The target is an HTH hxlR-type domain-containing protein from Nitrososphaera.

Target sequence: MMAHSAKWELIYMLAQTYALDMLEAVSKKPMRFTDLESNSPNERTRSQRLKDLEDAGLITTISLKTNKRYFVHYTATNKGRQVLQKARELADLA

Starting binder sequence: DYDDLSPEERKLYREVYRDIIESGIKNGDIEALKELLSAYGAIIEKLFKDDPESQALFEEMLRILQ

The two are predicted to dock like this:
């Protein structure tokens, strides 16, 4: 529903608050929703960013067992790692 | 817990951690590798023990962190 070119749609999503910070965090280790509070304290925003990242194929979920219980964790996909690498290269030009 | 995991879960978790470790090594991200070991080191060691390729990767990571 945007006047923007579709070719930049991923960039616009990644420019949103916390998006790249959360992608970077889950690329380092699997993280639960609550583990990401320091990256995005507002739960509604955090949930929306994770959905956006997942819809773009940059993260996925996996259930990991901890203390005999399963918890949903987020982890980066191969595409997500490639996107993060490019974003870091862009940031380095600043 | 490793002992509570099915063979299928062990295979899946092993691949997840391999991908993370390979990325950390490739990027030279020492702090990320330290965070990973702090959070998941014990389970990773057990998951990698029976797979020579994974064990070699684990040892490479440890050499980098040393």
């Amino acid at each position: 529903m945007m006047a923007h070119s579709a070719k930049w749609e991923l960039i616009y999503m990644l420019a949103q608050t916390y998006a790249l910070d959360m992608l970077e965090a889950v690329s380092k280790k699997p993280m639960r929703f609550t583990d990401l509070e320091s990256n995005s304290p507002n739960e509604r925003t955090r949930s929306q960013r994770l959905k956006d990242l997942e819809d773009a194929g940059l993260i996925t979920t996996i259930s990991l067992k901890t203390n005999k219980r399963y918890f949903v964790h987020y982890t980066a996909t191969n595409k997500g790692r490639q996107v993060l690498q490019k974003a870091r290269e862009l940031a380095d030009l600043a | 817990d490793y002992d509570d995991l099915s063979p299928e879960e062990r295979k899946l978790y092993r691949e997840v951690y391999r991908d993370i470790i390979e990325s950390g090594i490739k990027n030279g991200d020492i702090e990320a590798l330290k965070e990973l070991l702090s959070a998941y080191g014990a389970i990773i060691e057990k998951l990698f023990k029976d797979d020579p390729e994974s064990q070699a990767l684990f040892e490479e990571m440890l050499r980098i962190l040393q």

All structures and binding outcomes described here are computational predictions, and none has been measured.

## Design 1: L12W + S23D

L12W + S23D came out far behind the starting binder, the first reference, in the prediction. In the binder's first helix, L12 had rested against target I62 and S23 against target R81. The variant could not be placed reliably, so its contacts are unknown. Tryptophan may have been too bulky beside I62, but neither substitution was tested alone.

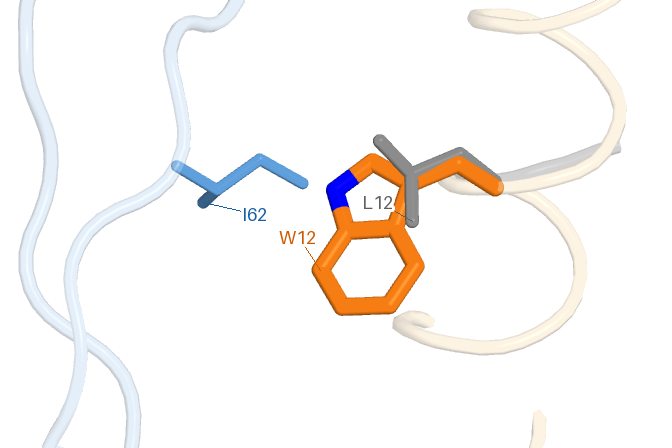
L12W laid onto the reference pose near target I62, with the old side chain gray, the new one orange and the target blue. Throughout, dashed lines are the polar contacts of just the one model drawn; the text goes by what most predictions agree on, which may be fewer bonds.

## Design 2: E35V + A39L

With E35V + A39L, computed binding went down sharply. Both positions lie in the second helix, where E35 had grazed target K28 and K29, and A39 had grazed K29. No dependable pose emerged. Removing an acid and adding hydrophobic bulk plausibly suited these positively charged lysines poorly.

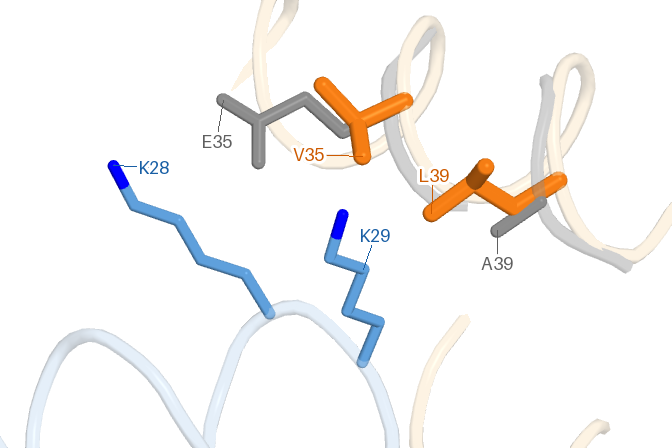
E35V + A39L overlaid on the reference pose beside target K28 and K29.

## Design 3: Y13W + A32M

Y13W + A32M was a much poorer predicted binder. Y13, in the first helix, had packed against target I62 and L64 and hydrogen-bonded to the backbone of S63 and K65. A32, in the second, had met target K28. Both side chains grew, and without a trustworthy pose the loss could not be assigned to either.

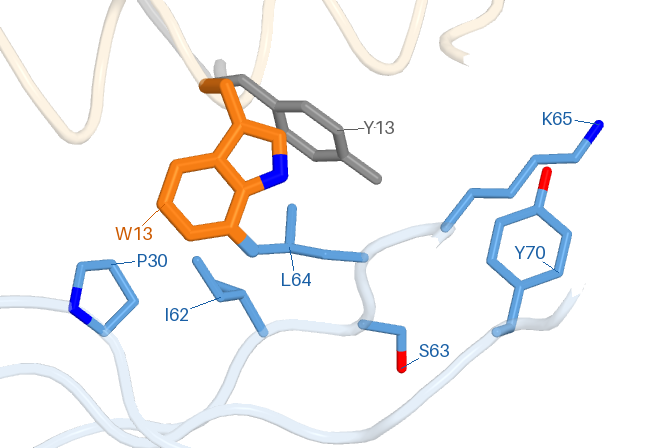
Y13W among target P30, I62, S63, L64, K65 and Y70.

## Design 4: D1Q + Y40E

The calculation disfavored D1Q + Y40E. The binder's N-terminal D1 had only brushed target K65 and K68, whereas Y40, in the second helix, had lain against target K29 and P30 and hydrogen-bonded to the P30 backbone. The pair removed a terminal acid and an aromatic ring, but the uncertain pose left open which mattered.

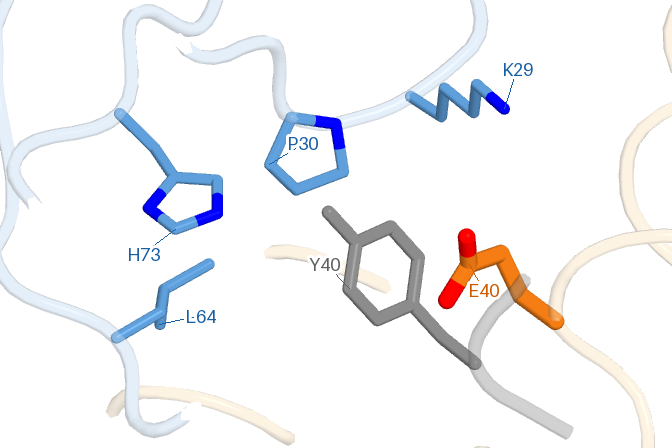
Y40E with target K29, P30, L64 and H73.

## Design 5: D4L + A32Y

D4L + A32Y was predicted to weaken binding greatly. D4, in the binder's opening loop, had formed a salt bridge with target K68 and a backbone hydrogen bond to K65. Leucine cannot form that bridge, and tyrosine may have crowded target K28 where A32 had fitted. Both explanations are inferences, since no reliable complex was obtained.

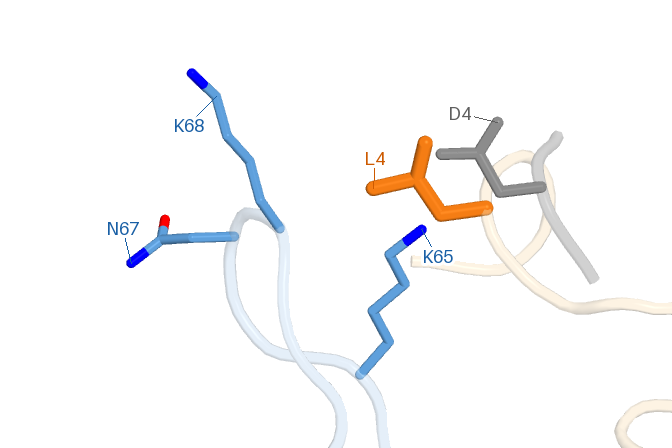
D4L beside target K65, N67 and K68.

## Design 6: L5F + Y40I

Computed binding fell steeply with L5F + Y40I. Loop residue L5 had leaned on target K65, and phenylalanine needs more room. Isoleucine at binder position 40 lacks the hydroxyl to bond with the target's P30 backbone and offers K29 no compensating charge. The variant's placement remained unresolved.

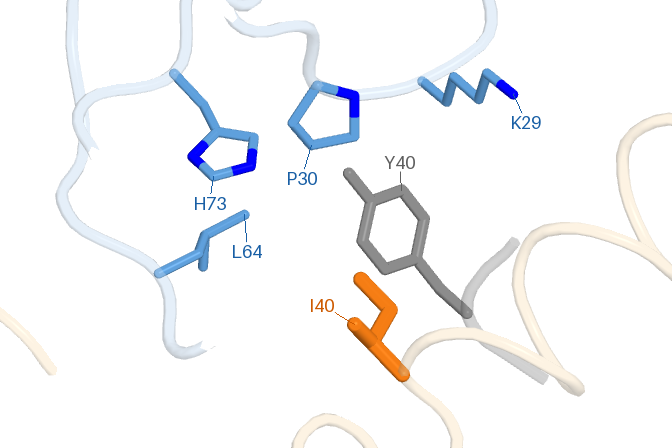
Y40I near target K29, P30, L64 and H73.

## Design 7: S23D + Y40E

S23D + Y40E came out ahead in the prediction and became the reference. D23 kept the packing against target R81 and added a salt bridge to it, while E40 only skimmed target K29 and P30. Binder D29 switched its salt bridge from target R88 to K28, which binder I20 also reached. Binder D4 lost its hydrogen bond to target K65, and L36 its packing on target K29.

Matching acids to a basic surface probably helped. Each substitution had already appeared in a losing pair, a reminder that a pair's outcome is no verdict on either member.

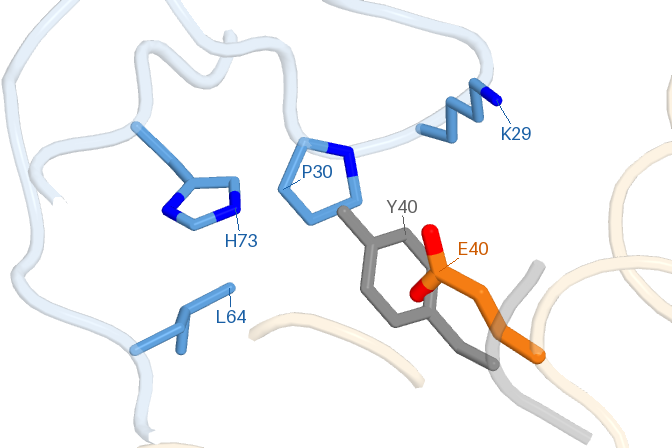
Y40E alongside target K29, P30, L64 and H73.

## Design 8: Y2W + D23Y

Y2W + D23Y was strongly disfavored by the calculation. Loop residue Y2 had made only glancing contact with target K65, but D23 had paired with target R81. Exchanging that acid for a large neutral ring is a likely cost, although there was no credible pose to confirm it and W2 may have contributed.

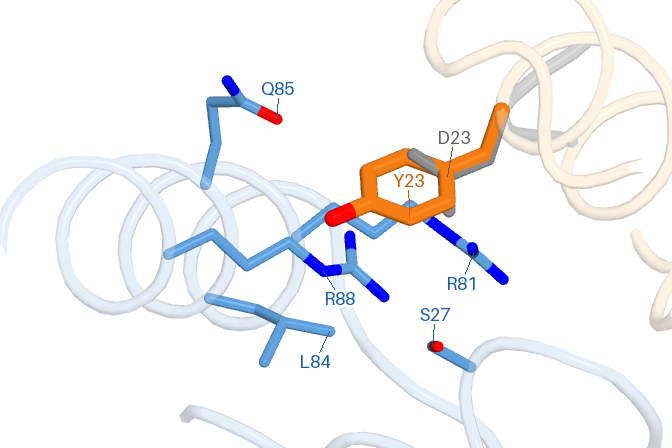
D23Y laid onto the reference pose among target S27, R81, L84, Q85 and R88.

## Design 9: Y13W + A39T

Computed binding went up with Y13W + A39T, and both were carried into the new reference. W13 gave up tyrosine's hydrogen bonds to the target backbone but extended its packing from target I62 and L64 to P30 and H73. T39 lightly touched target K29, where alanine had lacked steady contact. Binder L5 moved from target K65 to L64, V16 reached target T75, and E35 formed a salt bridge with target K29.

Broader packing may have offset the lost hydrogen bonds. The contrast with design 3 casts suspicion on A32M, though the reference also differed.

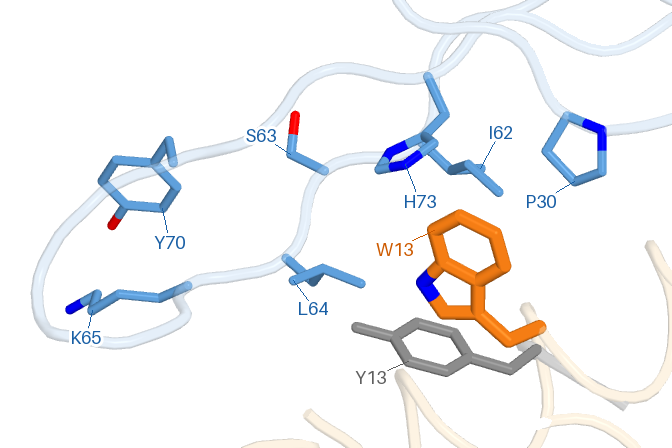
Y13W surrounded by target P30, I62, S63, L64, K65, Y70 and H73.

## Design 10: T39V + E40R

T39V + E40R fell far behind in the prediction. Both original residues had sat at the fringe of target K29. Valine removed a hydroxyl, and arginine brought positive charge toward the lysine. Repulsion is a reasonable guess, though the binder found no well-defined position.

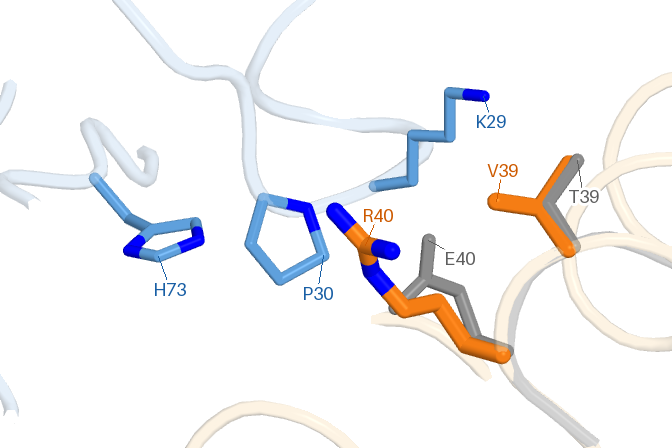
T39V + E40R superimposed on the reference pose near target K29, P30 and H73.

## Design 11: D1E + E40L

D1E + E40L made a far poorer predicted binder, with no reliable pose. D1 had hydrogen-bonded to target T66 through its backbone, which glutamate could in principle also do. Leucine removed the negative charge near target K29, perhaps the more consequential change.

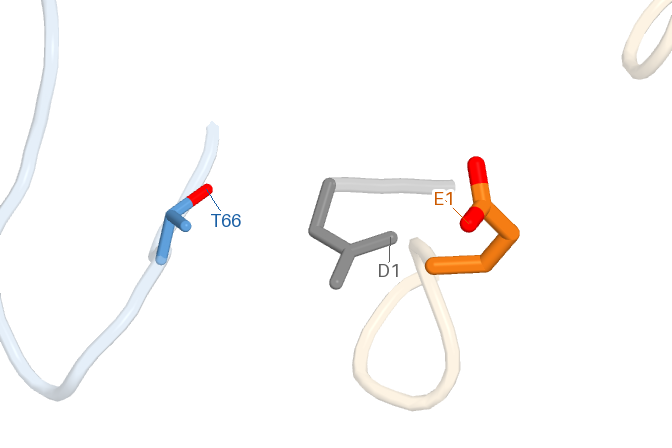
D1E placed on the reference pose next to target T66.

## Design 12: L12K + L36K

With L12K + L36K, predicted binding weakened greatly. L12 had packed against target I62, and L36, in the second helix, against target K29. The new contacts could not be established, but lysine seems ill-suited to both sites, putting charge against a hydrophobic side chain at one and beside another lysine at the other.

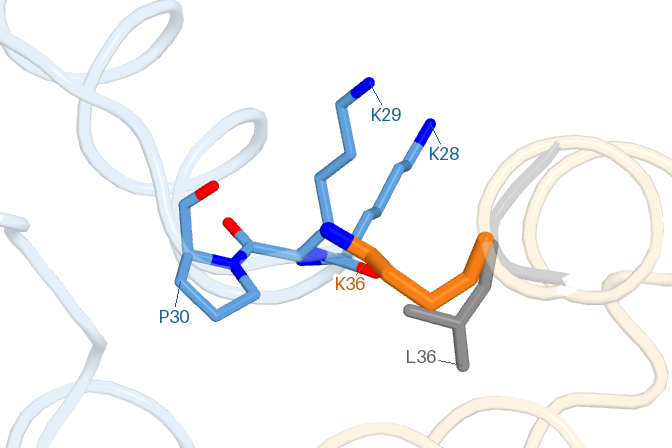
L36K overlaid on the reference pose with target K28, K29 and P30.

## Design 13: V16K + A32L

The calculation heavily disfavored V16K + A32L. V16, in the first helix, had nestled against target I62 and T75, where burying a charge would probably be costly. Leucine enlarged the binder's A32 beside target K28. No convincing pose resulted, as with methionine and tyrosine at position 32, though each came with another substitution.

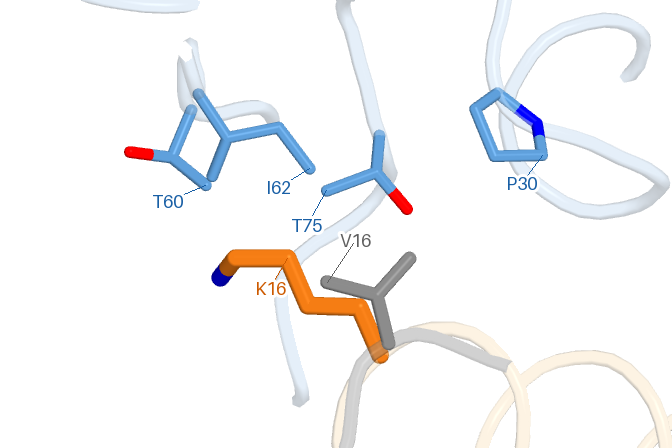
V16K laid onto the reference pose among target P30, T60, I62 and T75.

## Design 14: D1Q + W13L

D1Q + W13L was predicted to strengthen binding and became the reference. Q1 lost the backbone hydrogen bond to target T66, and L13 retained only target L64 of tryptophan's partners. Elsewhere, binder Y2 gained packing on target L64, V16 on target P30, and N27 on target Q85. Binder L12 left target I62, and I20 left target K28 and K29.

The local losses do not explain the improvement. The smaller leucine may have let the binder settle differently.

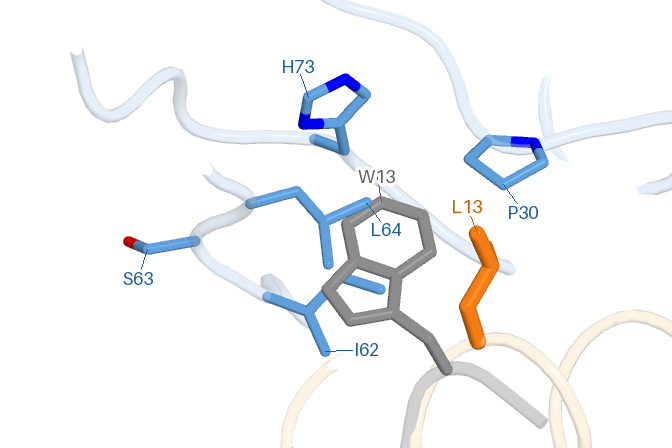
W13L with target P30, I62, S63, L64 and H73.

## Design 15: E9Y + D19E

E9Y + D19E sent computed binding far down. In the first helix, E9 had skirted target S63, L64, K65 and Y70, and D19 had skirted target N78 and R81. One substitution traded charge for a ring and the other lengthened an acid. Such faint contacts, with no secure new pose, do not explain so large a drop.

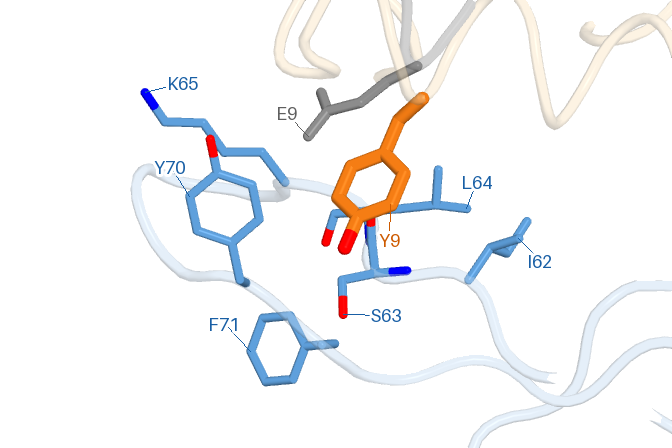
E9Y superimposed on the reference pose near target I62 to K65, Y70 and F71.

## Design 16: D4E + E9A

D4E + E9A was a much poorer predicted binder and could not be positioned with confidence. D4 had packed against target K65 and hydrogen-bonded to the K68 backbone. Glutamate keeps the charge but may overshoot that geometry, while alanine removed an acid near K65.

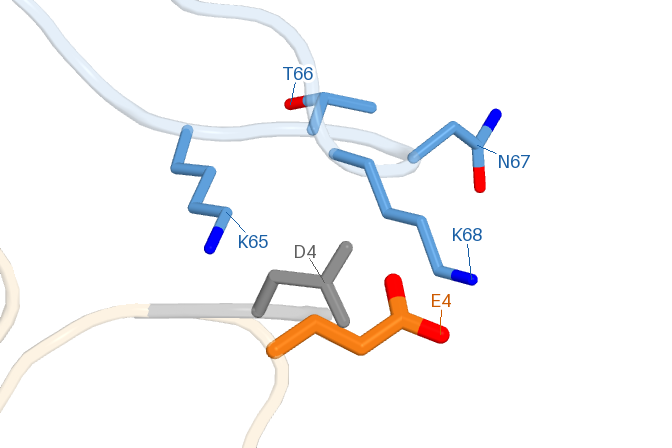
D4E placed on the reference pose beside target K65, T66, N67 and K68.

## Design 17: Q1H + L5A

Q1H + L5A trailed the reference by a wide margin in the prediction. H1 grazed target T66 much as glutamine had. A5, however, lost leucine's packing against target L64 and only brushed K65, making the missing hydrophobic contact the likelier cause.

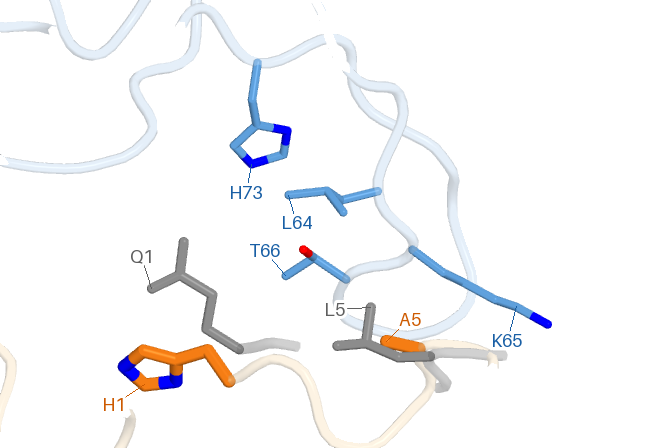
Q1H + L5A near target L64, K65, T66 and H73.

## Design 18: Y17F + D19N

Computed binding dropped markedly with Y17F + D19N, both in the first helix. F17 still rested on target P30, and N19 now packed against target R81. Binder D3 gained contacts with target K65 and T66, but L5 lost target L64, V16 lost target P30, and N27 lost target Q85. Removing a hydroxyl and a charge apparently rearranged the interface at the expense of more useful contacts.

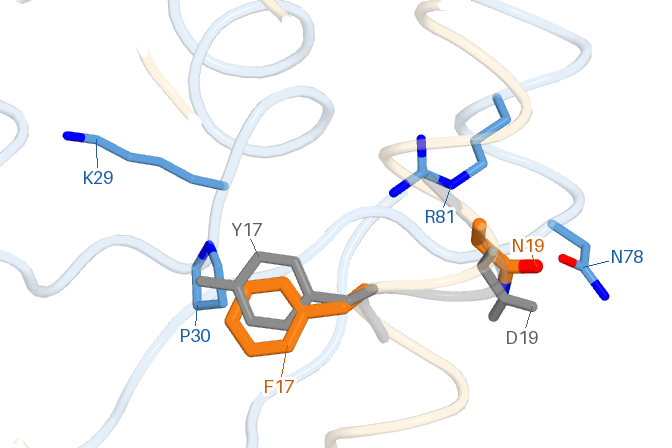
Y17F + D19N with target K29, P30, N78 and R81.

## The resulting binder

Design 14 was the best overall, a far better predicted binder than the start, with a confidently modelled interface. It carried D1Q + Y13L + S23D + A39T + Y40E.

Final sequence: QYDDLSPEERKLLREVYRDIIEDGIKNGDIEALKELLSTEGAIIEKLFKDDPESQALFEEMLRILQ

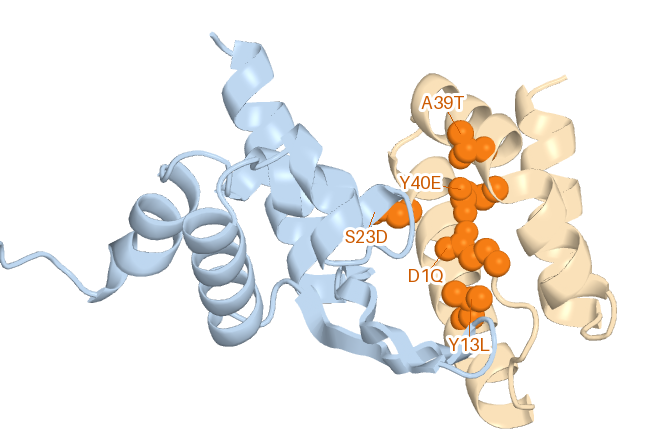
The whole final complex, with the target pale blue, the binder pale orange and side chains that differ from the start as orange spheres.

The predictions favored hydrophobic packing flanked by acids. Binder Y2, L5 and L13 gathered on target L64, V16 and Y17 covered target P30, and V16 also met target T75. Around them, binder E35 and E40 formed salt bridges with target K28 and K29 respectively, and D23 lay against target R81. Short polar side chains supplied hydrogen bonds, from D4 to the target's K68 backbone and from N27 to target Q85. Binder position 13 appeared to need a hydrophobic side chain, though not necessarily a ring.

The calculations disfavored designs with positive charge at binder positions 12, 16, 36 or 40, extra bulk at 12 or 32, replacements for L5, or changes to the acids at 4, 9, 19, 23 and 35. Because substitutions always came in pairs, each preference is an inference. Together they favor keeping the target's L64 and P30 covered and facing its lysines and R81 with negative charge.